The surface covered by this nanobody belongs to a PqqD family protein from Anaerococcus. It joins an acidic loop at the target's N-terminus to helical stretches that display both charged and hydrophobic side chains.

Target sequence: MNFEIDQIPVRNTESYFDEEKKIYVLKMYHKGLNHKLAQKFFKKPKYSNIKLDELGSLVWKNINGTNTIEDIAKIIDEKYGQAADPLYKRLFKYLILLEKNKFIVIKKD

Starting nanobody: EVQLVESGGGLVQAGGSLRLSCVASGIIDSNDAMAWYRQPPGNERDWVAIIRGSQTYYADSVKGRFTVSRDNAKNTLYLQMNSLEPEDTATYYCWDNGHKIWGQGTLVTVSS

Folding the sequences together gives this model.
């Protein structure tokens, strides 16, 4: 899956900000019969909390339904500079991971 | 209203060079990104070069062969294309992130 810098990502899961660790935590919901049985008989939760790292949290913070991928890239570059290089390759790879896990979708016209 | 107009496309033999221009009709903030995209015949549009301030970025397929630059006094974005290959045949578009606008494109055809 290839992203383009003019596309606008939109969040597709619940999240909260952990003020002590300064990171975002995403909810990943589990589905399927086996998981429903584990929830019922073994009291396992219906979702997992996925902690983002510092860079991933900055990306998530700026996925707001109006920013283009380029807007997000600029924000990362302003904060990290060369430490985020190769900027676009890393950002696209991260966004692909978020989309694969259904944490984001690309805004439709 | 700001508009973008690309020029410089044409027919060139493999190994040749072309320079594309994109002229903006209004003020462009150089801290916002501008980009060159290309759309090969029958394919989707894909970015090839990005410039934001003094920083430049290239797709792997054009790295080392294409150079993006800008002349702020002329409100013009350039794409210098060297060592052209038939796979570079496409309509090339200019894009401005600041205004979320596209040019209408200029056709580049690279013959073998």
């Amino acid at each position: 899956m290839n992203f383009e810098i003019d596309q606008i990502p939109v969040r597709n899961t619940e999240s909260y900000f952990d003020e002590e660790k300064k990171i975002y935590v995403l909810k990943m919901y589990h589905k399927g019969l086996n998981h429903k049985l584990a929830q019922k008989f073994f009291k396992k939760p219906k979702y997992s909390n996925i902690k983002l790292d510092e860079l991933g949290s900055l990306v998530w913070k700026n996925i707001n339904g109006t920013n283009t991928i380029e807007d997000i890239a600029k924000i990362i570059d302003e904060k990290y500079g060369q430490a985020a290089d190769p900027l676009y390759k890393r950002l696209f790879k991260y966004l692909i991971l978020l989309e694969k896990n259904k944490f984001i979708v690309i805004k439709k016209d | 209203e700001v508009q973008l107009v690309e020029s410089g496309g044409g027919l060139v033999q493999a190994g040749g060079s072309l320079r594309l221009s994109c002229v903006a009709s209004g003020i462009i903030d150089s801290n916002d990104a501008m980009a060159w995209y290309r759309q090969p015949p029958g394919n989707e549009r894909d970015w090839v070069a990005i410039i934001r301030g003094s920083q430049t970025y290239y797709a792997d397929s054009v790295k080392g062969r294409f150079t993006v630059s800008r002349d702020n006094a002329k409100n013009t974005l350039y794409l210098q294309m060297n060592s052209l290959e038939p796979e570079d045949t496409a309509t090339y578009y200019c894009w401005d992130n600041g205004h979320k606008i596209w040019g209408q494109g200029t056709l580049v055809t690279v013959s073998s």

None of these nanobodies has been made or assayed, and all structures and binding effects are computed. Residues are numbered sequentially along each chain, without an antibody numbering scheme. Every change is made in the binder, and each mutant is compared with the parent sequence, meaning the best design so far.

## Mutant 1: position 52

With tyrosine in place of Arg52, in CDR2, predicted affinity for the target is greatly worsened. The arginine forms salt bridges with the target's Glu70 and Asp77, lies against its Lys74 and hydrogen-bonds to its Tyr88. The mutant cannot be placed reliably on the target, plausibly because a neutral ring cannot pair with these acidic residues.

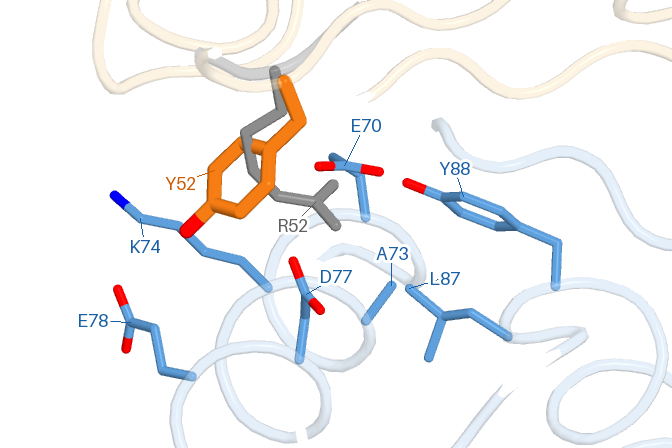
Tyrosine (orange) in place of Arg52 (gray), overlaid on the parent's pose, with target residues including Glu70, Asp77 and Tyr88 in blue. These views use one predicted model apiece and draw its polar contacts as dashes; only those that persist from model to model count as bonds in the text.

## Mutant 2: positions 52 and 95

Following the introduction of valine in place of Arg52 and isoleucine in place of Trp95, predicted binding is sharply reduced. Valine has neither arginine's charge nor its reach, and isoleucine is much smaller than the CDR3 tryptophan that rests on the target's Ile5, Asp6 and Glu70. No dependable pose emerges, and the two effects cannot be separated.

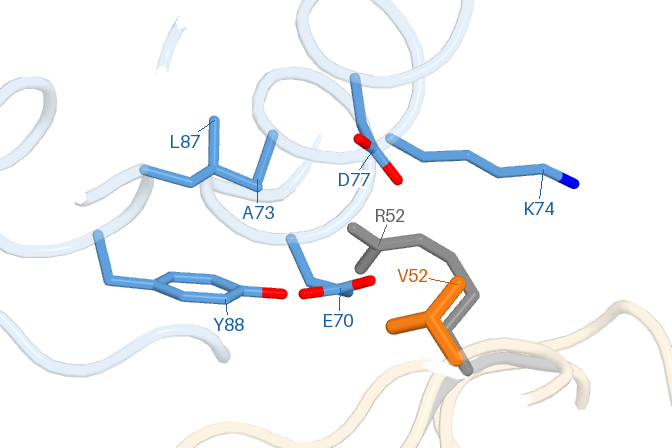
Valine in place of Arg52, overlaid on the parent's pose near the target's Glu70, Lys74 and Asp77.

## Mutant 3: positions 31 and 57

In the mutant with aspartate in place of Asn31 and valine in place of Tyr57, modelled binding is far weaker than in the parent sequence. Asn31, in CDR1, makes a backbone hydrogen bond to the target's Lys74, while Tyr57, in CDR2, covers the target's Leu87 and Tyr88. Valine may be too short to replace that ring, but the pose is uncertain and either change could be responsible.

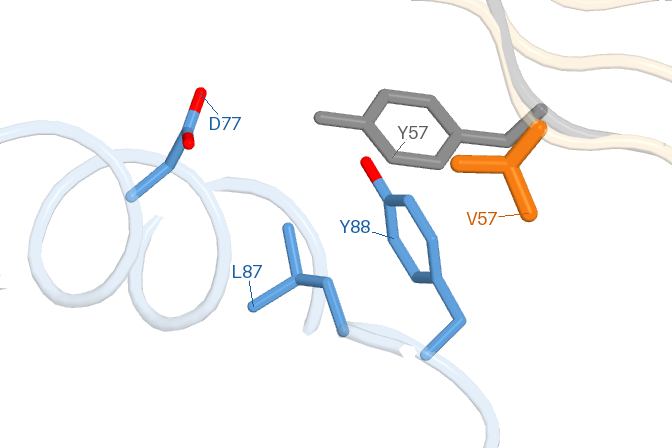
Valine in place of Tyr57, overlaid on the parent's pose beside the target's Leu87 and Tyr88.

## Mutant 4: positions 31 and 95

Where the binder has serine in place of Asn31 and methionine in place of Trp95, its predicted affinity climbs. Ser31 only grazes the target's Lys74, and Met95 keeps the tryptophan's packing on the target's Ile5 and Asp6 but leaves Glu70.

The framework meanwhile gains hydrogen bonds, from Tyr37 to the backbone of the target's Phe3, and from Glu44 and Arg45 to the target's Asn2. In exchange, binder Asp32 loses its salt bridge to Lys74, and Tyr37 loses its packing on Ile5 and its bond to the Asp6 backbone. Flexible methionine may let the target's N-terminus settle differently, although neither change is tested alone. Both enter the parent sequence.

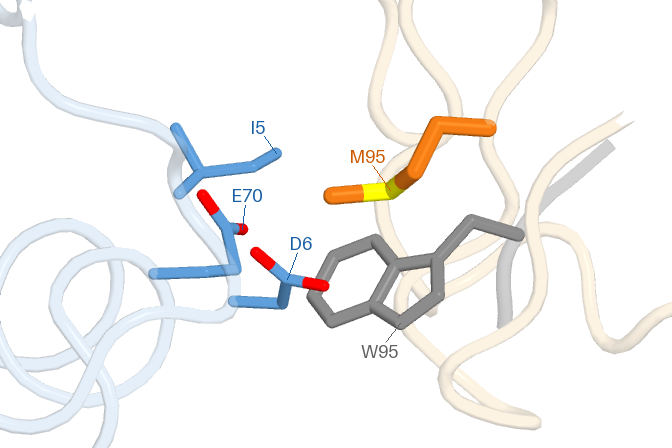
Methionine in place of Trp95, with the target's Ile5, Asp6 and Glu70.

## Mutant 5: position 50

With phenylalanine in place of Ile50, in CDR2, computed affinity is much worse. Isoleucine sits against the target's Ile5 and Tyr88, a hydrophobic contact that links the N-terminal loop to a helix. The mutant has no well-defined pose, which suggests that the site requires a particular shape as well as a nonpolar side chain.

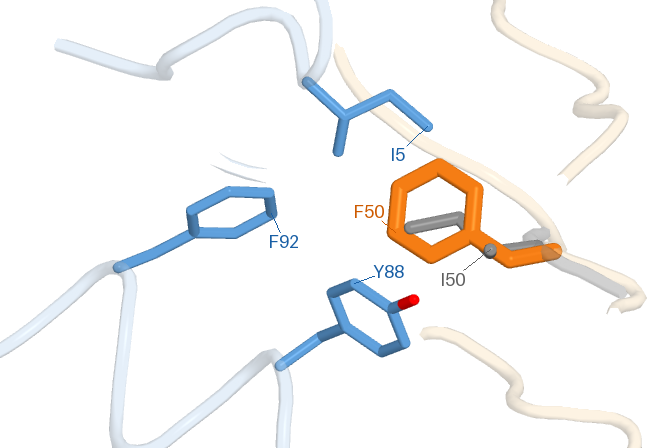
Phenylalanine in place of Ile50, with the target's Ile5, Tyr88 and Phe92.

## Mutant 6: position 97

Following the introduction of leucine in place of Asn97, in CDR3, predicted binding is greatly reduced. The parent's asparagine lies against the target's Glu70. Leucine is similar in size but would present a nonpolar surface to that carboxylate, which may be why no convincing complex is found.

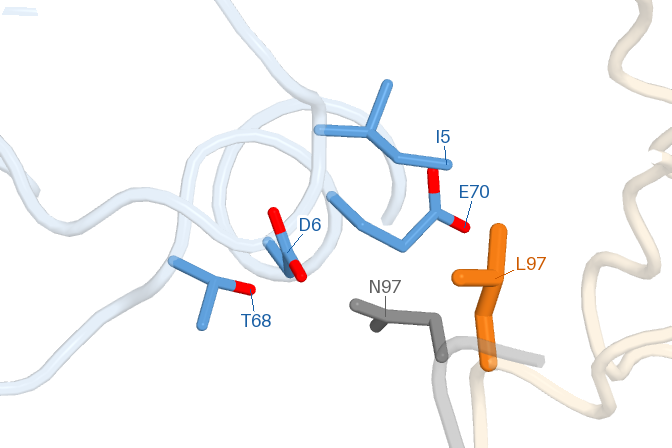
Leucine in place of Asn97, near the target's Thr68 and Glu70.

## Mutant 7: positions 50 and 100

In the mutant with valine in place of Ile50 and glutamine in place of Lys100, the predicted association is far weaker. Valine shortens the side chain that meets the target's Ile5 and Tyr88. Glutamine removes a positive CDR3 charge near an acidic loop, though the parent's lysine only brushes the target's Asp6 and Thr68. The pose is unresolved, and either loss could matter.

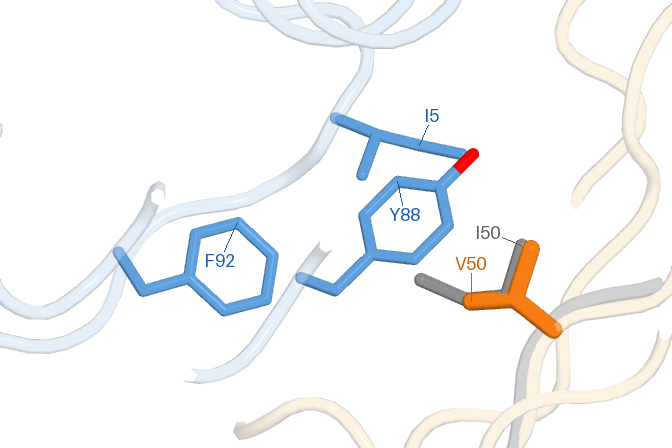
Valine in place of Ile50, overlaid on the parent's pose with the target's Ile5, Tyr88 and Phe92.

## Mutant 8: positions 52 and 57

Where the binder has lysine in place of Arg52 and isoleucine in place of Tyr57, its predicted affinity falls steeply. Lysine keeps the charge facing the target's Glu70 and Asp77, and isoleucine keeps a hydrophobic group for its Leu87 and Tyr88. Yet the mutant finds no reliable position, so preserving general chemical character appears insufficient at one or both sites.

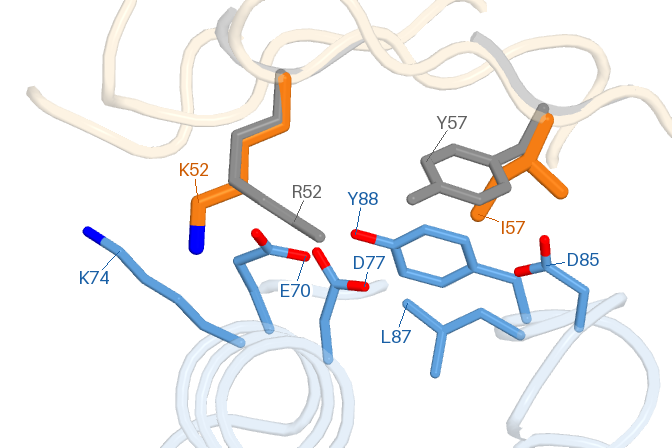
Lysine in place of Arg52 and isoleucine in place of Tyr57, overlaid on the parent's pose near the target's Glu70, Asp77, Leu87 and Tyr88.

## Mutant 9: positions 31 and 57

With asparagine in place of Ser31 and arginine in place of Tyr57, expected affinity is greatly worsened. The first change restores the original residue near the target's Lys74. The second brings a charge to the target's Leu87 and Tyr88, where a ring previously packed. No trustworthy pose results. Arginine is the likelier cause, since the starting design docks with Asn31, but it is not tested alone.

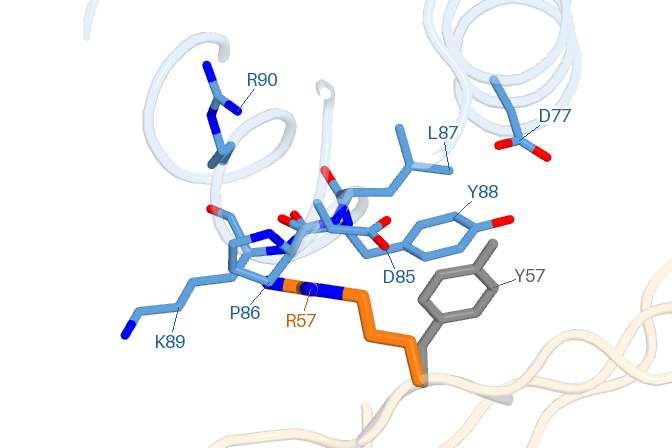
Arginine in place of Tyr57, overlaid on the parent's pose near the target's Leu87, Tyr88 and Lys89.

## Mutant 10: position 52

Following the single change of lysine in place of Arg52, predicted binding is sharply reduced. Lysine keeps the salt bridge to the target's Glu70 and the hydrogen bond to its Tyr88, and also packs on that ring, but it loses Asp77 and Lys74. Nearby, the target's Ile5 gains contact with binder Asn97 and loses it with Ile50. Arginine's broad guanidinium group apparently spans both acidic residues in a way that lysine's single amino group cannot.

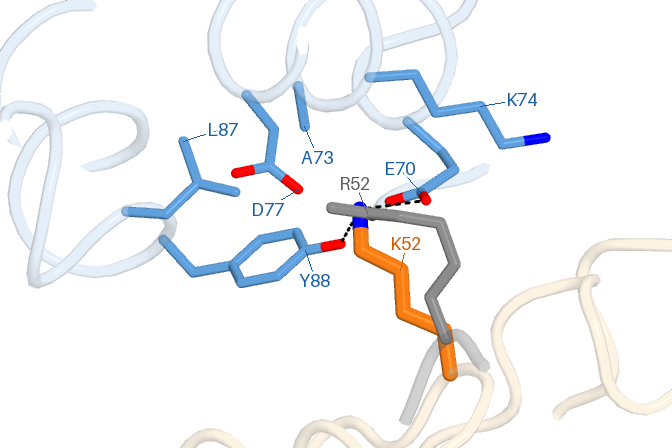
Lysine in place of Arg52, with the target's Glu70, Lys74, Asp77 and Tyr88.

## Mutant 11: positions 31 and 33

In the mutant with glutamate in place of Ser31 and proline in place of Ala33, modelled binding is far weaker than in the parent sequence. Glu31 forms no lasting contact, even with the target's oppositely charged Lys74, while Pro33 touches the target's Glu70 as alanine does. Binder Arg52 no longer packs on Lys74. These modest differences do not explain so large a loss, though proline may strain CDR1.

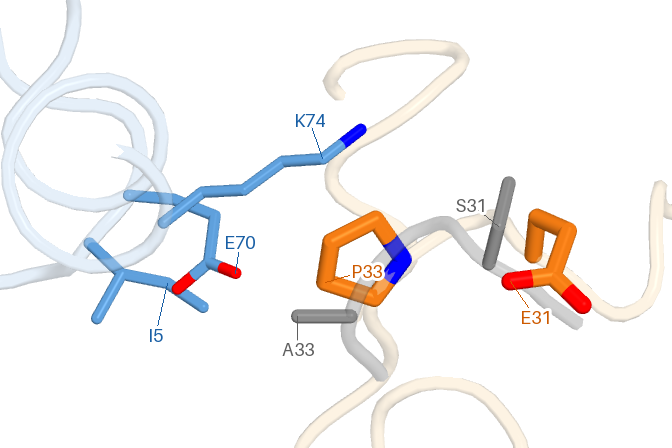
Glutamate in place of Ser31 and proline in place of Ala33, with the target's Ile5, Glu70 and Lys74.

## Mutant 12: positions 52 and 57

Where the binder has isoleucine in place of Arg52 and histidine in place of Tyr57, its computed affinity drops a long way. Isoleucine cannot form salt bridges with the target's Glu70 and Asp77, and histidine offers a smaller, more polar ring to its Leu87 and Tyr88. The pose is undetermined. Losing arginine could account for this by itself, so little is learned about histidine.

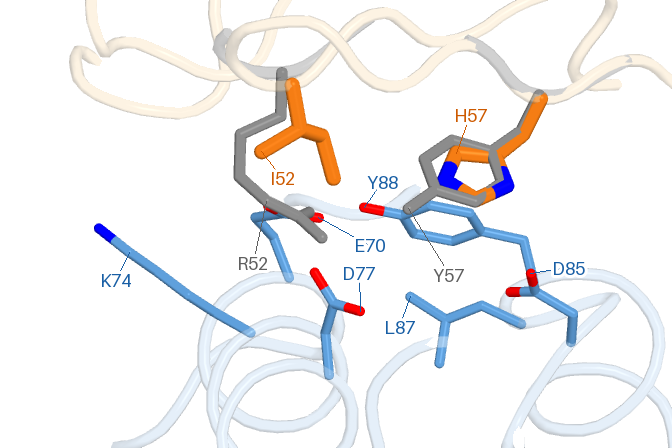
Isoleucine in place of Arg52 and histidine in place of Tyr57, overlaid on the parent's pose near the target's Glu70, Asp77, Leu87 and Tyr88.

## Mutant 13: position 100

With arginine in place of Lys100, predicted affinity for the target is improved. The lysine makes only glancing contact with the target's Asp6 and Thr68. Arginine packs against the target's Asp6 and Ile8, hydrogen-bonds to the Asp6 backbone and forms a salt bridge with Asp109 near the target's C-terminus. Since the charge is the same, the gain probably comes from greater reach and additional hydrogen-bond donors. Arg100 joins Ser31 and Met95 in the parent sequence.

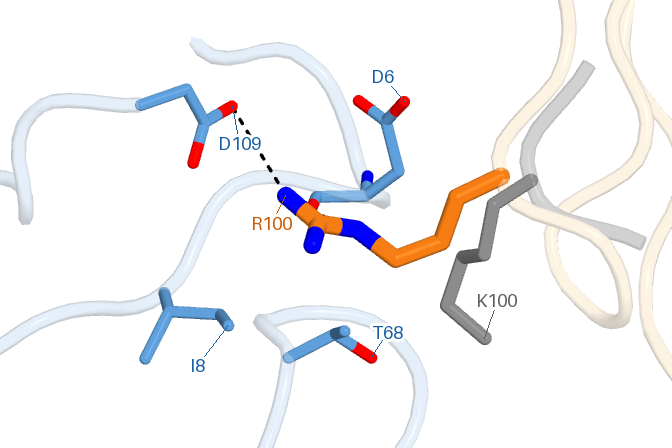
Arginine in place of Lys100, with the target's Asp6, Ile8, Thr68 and Asp109.

## Mutant 14: positions 33 and 52

Following the introduction of phenylalanine in place of Ala33 and methionine in place of Arg52, predicted binding is greatly reduced. Both parent residues touch the target's Glu70. Phenylalanine may crowd it, while methionine has much of arginine's length but no charge for Glu70 or Asp77. The complex cannot be modelled with confidence, and the separate contributions are unknown.

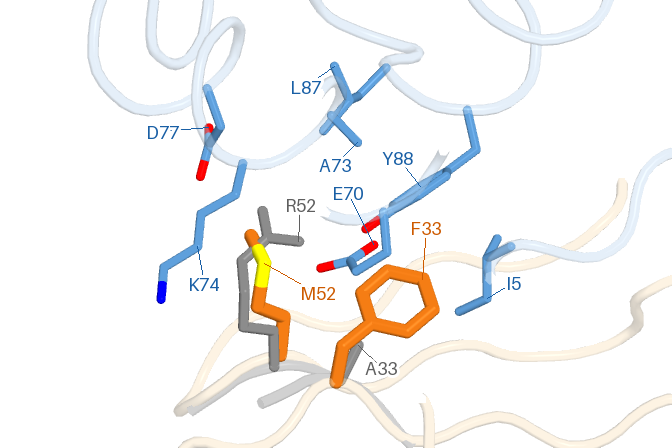
Phenylalanine in place of Ala33 and methionine in place of Arg52, overlaid on the parent's pose near the target's Glu70, Lys74 and Asp77.

## Mutant 15: position 50

In the mutant with leucine in place of Ile50, the predicted association is far weaker. Leucine still meets the target's Ile5 and Tyr88, and binder Tyr57 gains a hydrogen bond to the target's Asp77. However, framework residues Glu44, Arg45 and Asp46 all lose contact with the target's Asn2. Moving a branch point may be enough to shift the binder and release the target's N-terminus.

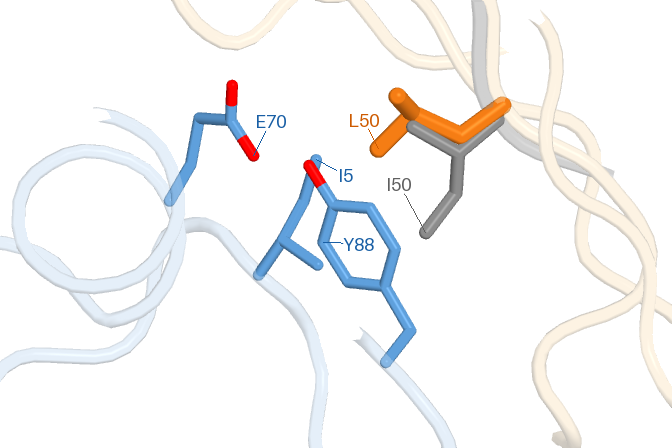
Leucine in place of Ile50, with the target's Ile5, Glu70 and Tyr88.

## Mutant 16: positions 55 and 57

Where the binder has serine in place of Gln55 and phenylalanine in place of Tyr57, its predicted affinity is roughly preserved. The CDR2 glutamine scarcely reaches the target's Asp77, and serine makes no persistent contact. Phenylalanine covers the target's Leu87 and Tyr88 as tyrosine does, suggesting that the ring matters more than the hydroxyl. With no clear gain, the parent sequence is retained.

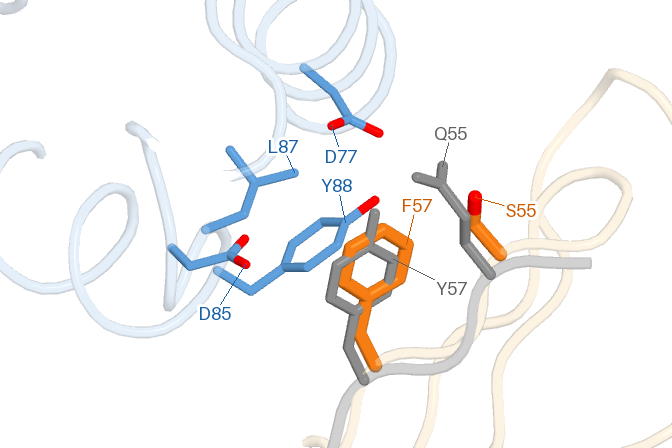
Serine in place of Gln55 and phenylalanine in place of Tyr57, with the target's Asp77, Leu87 and Tyr88.

## Mutant 17: positions 55 and 97

With lysine in place of Gln55 and glutamate in place of Asn97, computed affinity is greatly worsened. Lysine might complement the target's Asp77, but glutamate brings a negative charge to a position that touches the target's Glu70. Repulsion is a reasonable explanation, although the pose is in doubt and neither change is isolated.

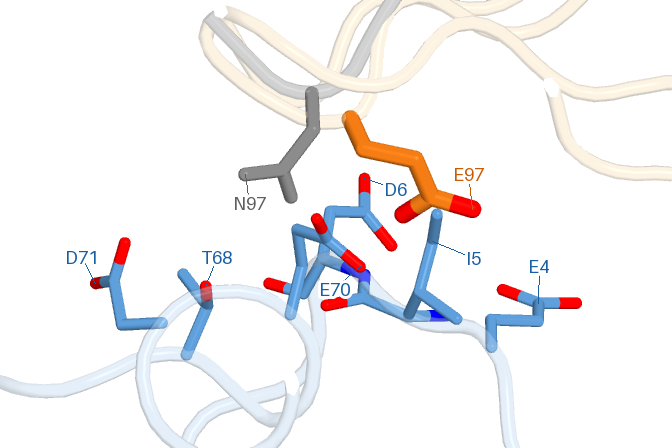
Glutamate in place of Asn97, overlaid on the parent's pose near the target's Asp6, Glu70 and Asp71.

## What the target wants from a binder

The best design overall is mutant 13, which carries Ser31, Met95 and Arg100. It has a confidently modelled interface and is predicted to bind better than the starting nanobody.

Final sequence: EVQLVESGGGLVQAGGSLRLSCVASGIIDSSDAMAWYRQPPGNERDWVAIIRGSQTYYADSVKGRFTVSRDNAKNTLYLQMNSLEPEDTATYYCMDNGHRIWGQGTLVTVSS

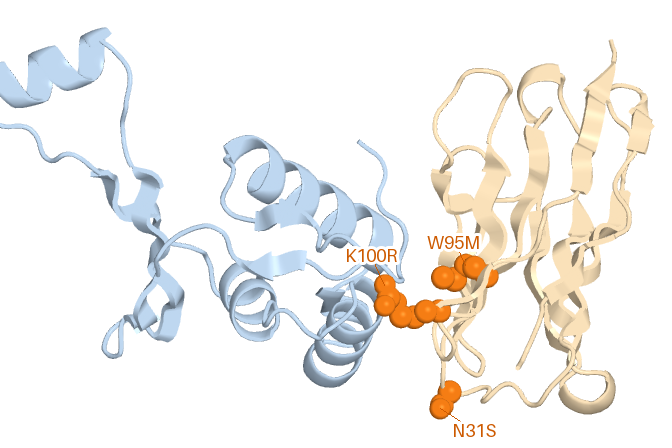
The final complex, with the target pale blue, the binder pale orange and the side chains that differ from the start as orange spheres.

The predictions favor arginine at binder position 52, spanning the target's Glu70 and Asp77, and at position 100, reaching its Asp6 and Asp109. Lysine does less well at both. For the hydrophobic contacts, they favor isoleucine at 50 against the target's Ile5 and Tyr88, and tyrosine or phenylalanine at 57 over its Leu87 and Tyr88. Methionine at 95 is favored together with serine at 31. Small Ala33 and polar Asn97 remain the preferred neighbors of the target's Glu70.

The framework also carries much of the modelled interface. Tyr37, Glu44, Arg45, Asp46 and Trp102 hold the target's N-terminal loop, Trp47 rests on its Tyr88 and Phe92, and Asp60 pairs with its Lys89, though none of these positions is varied here.

The predictions argue most directly against replacing Arg52, reshaping Ile50 even to leucine, or putting leucine at 97. Less certainly, because the changes come in pairs, they disfavor removing the six-membered ring at 57, proline or a bulky residue at 33, and acidic residues at 31 or 97.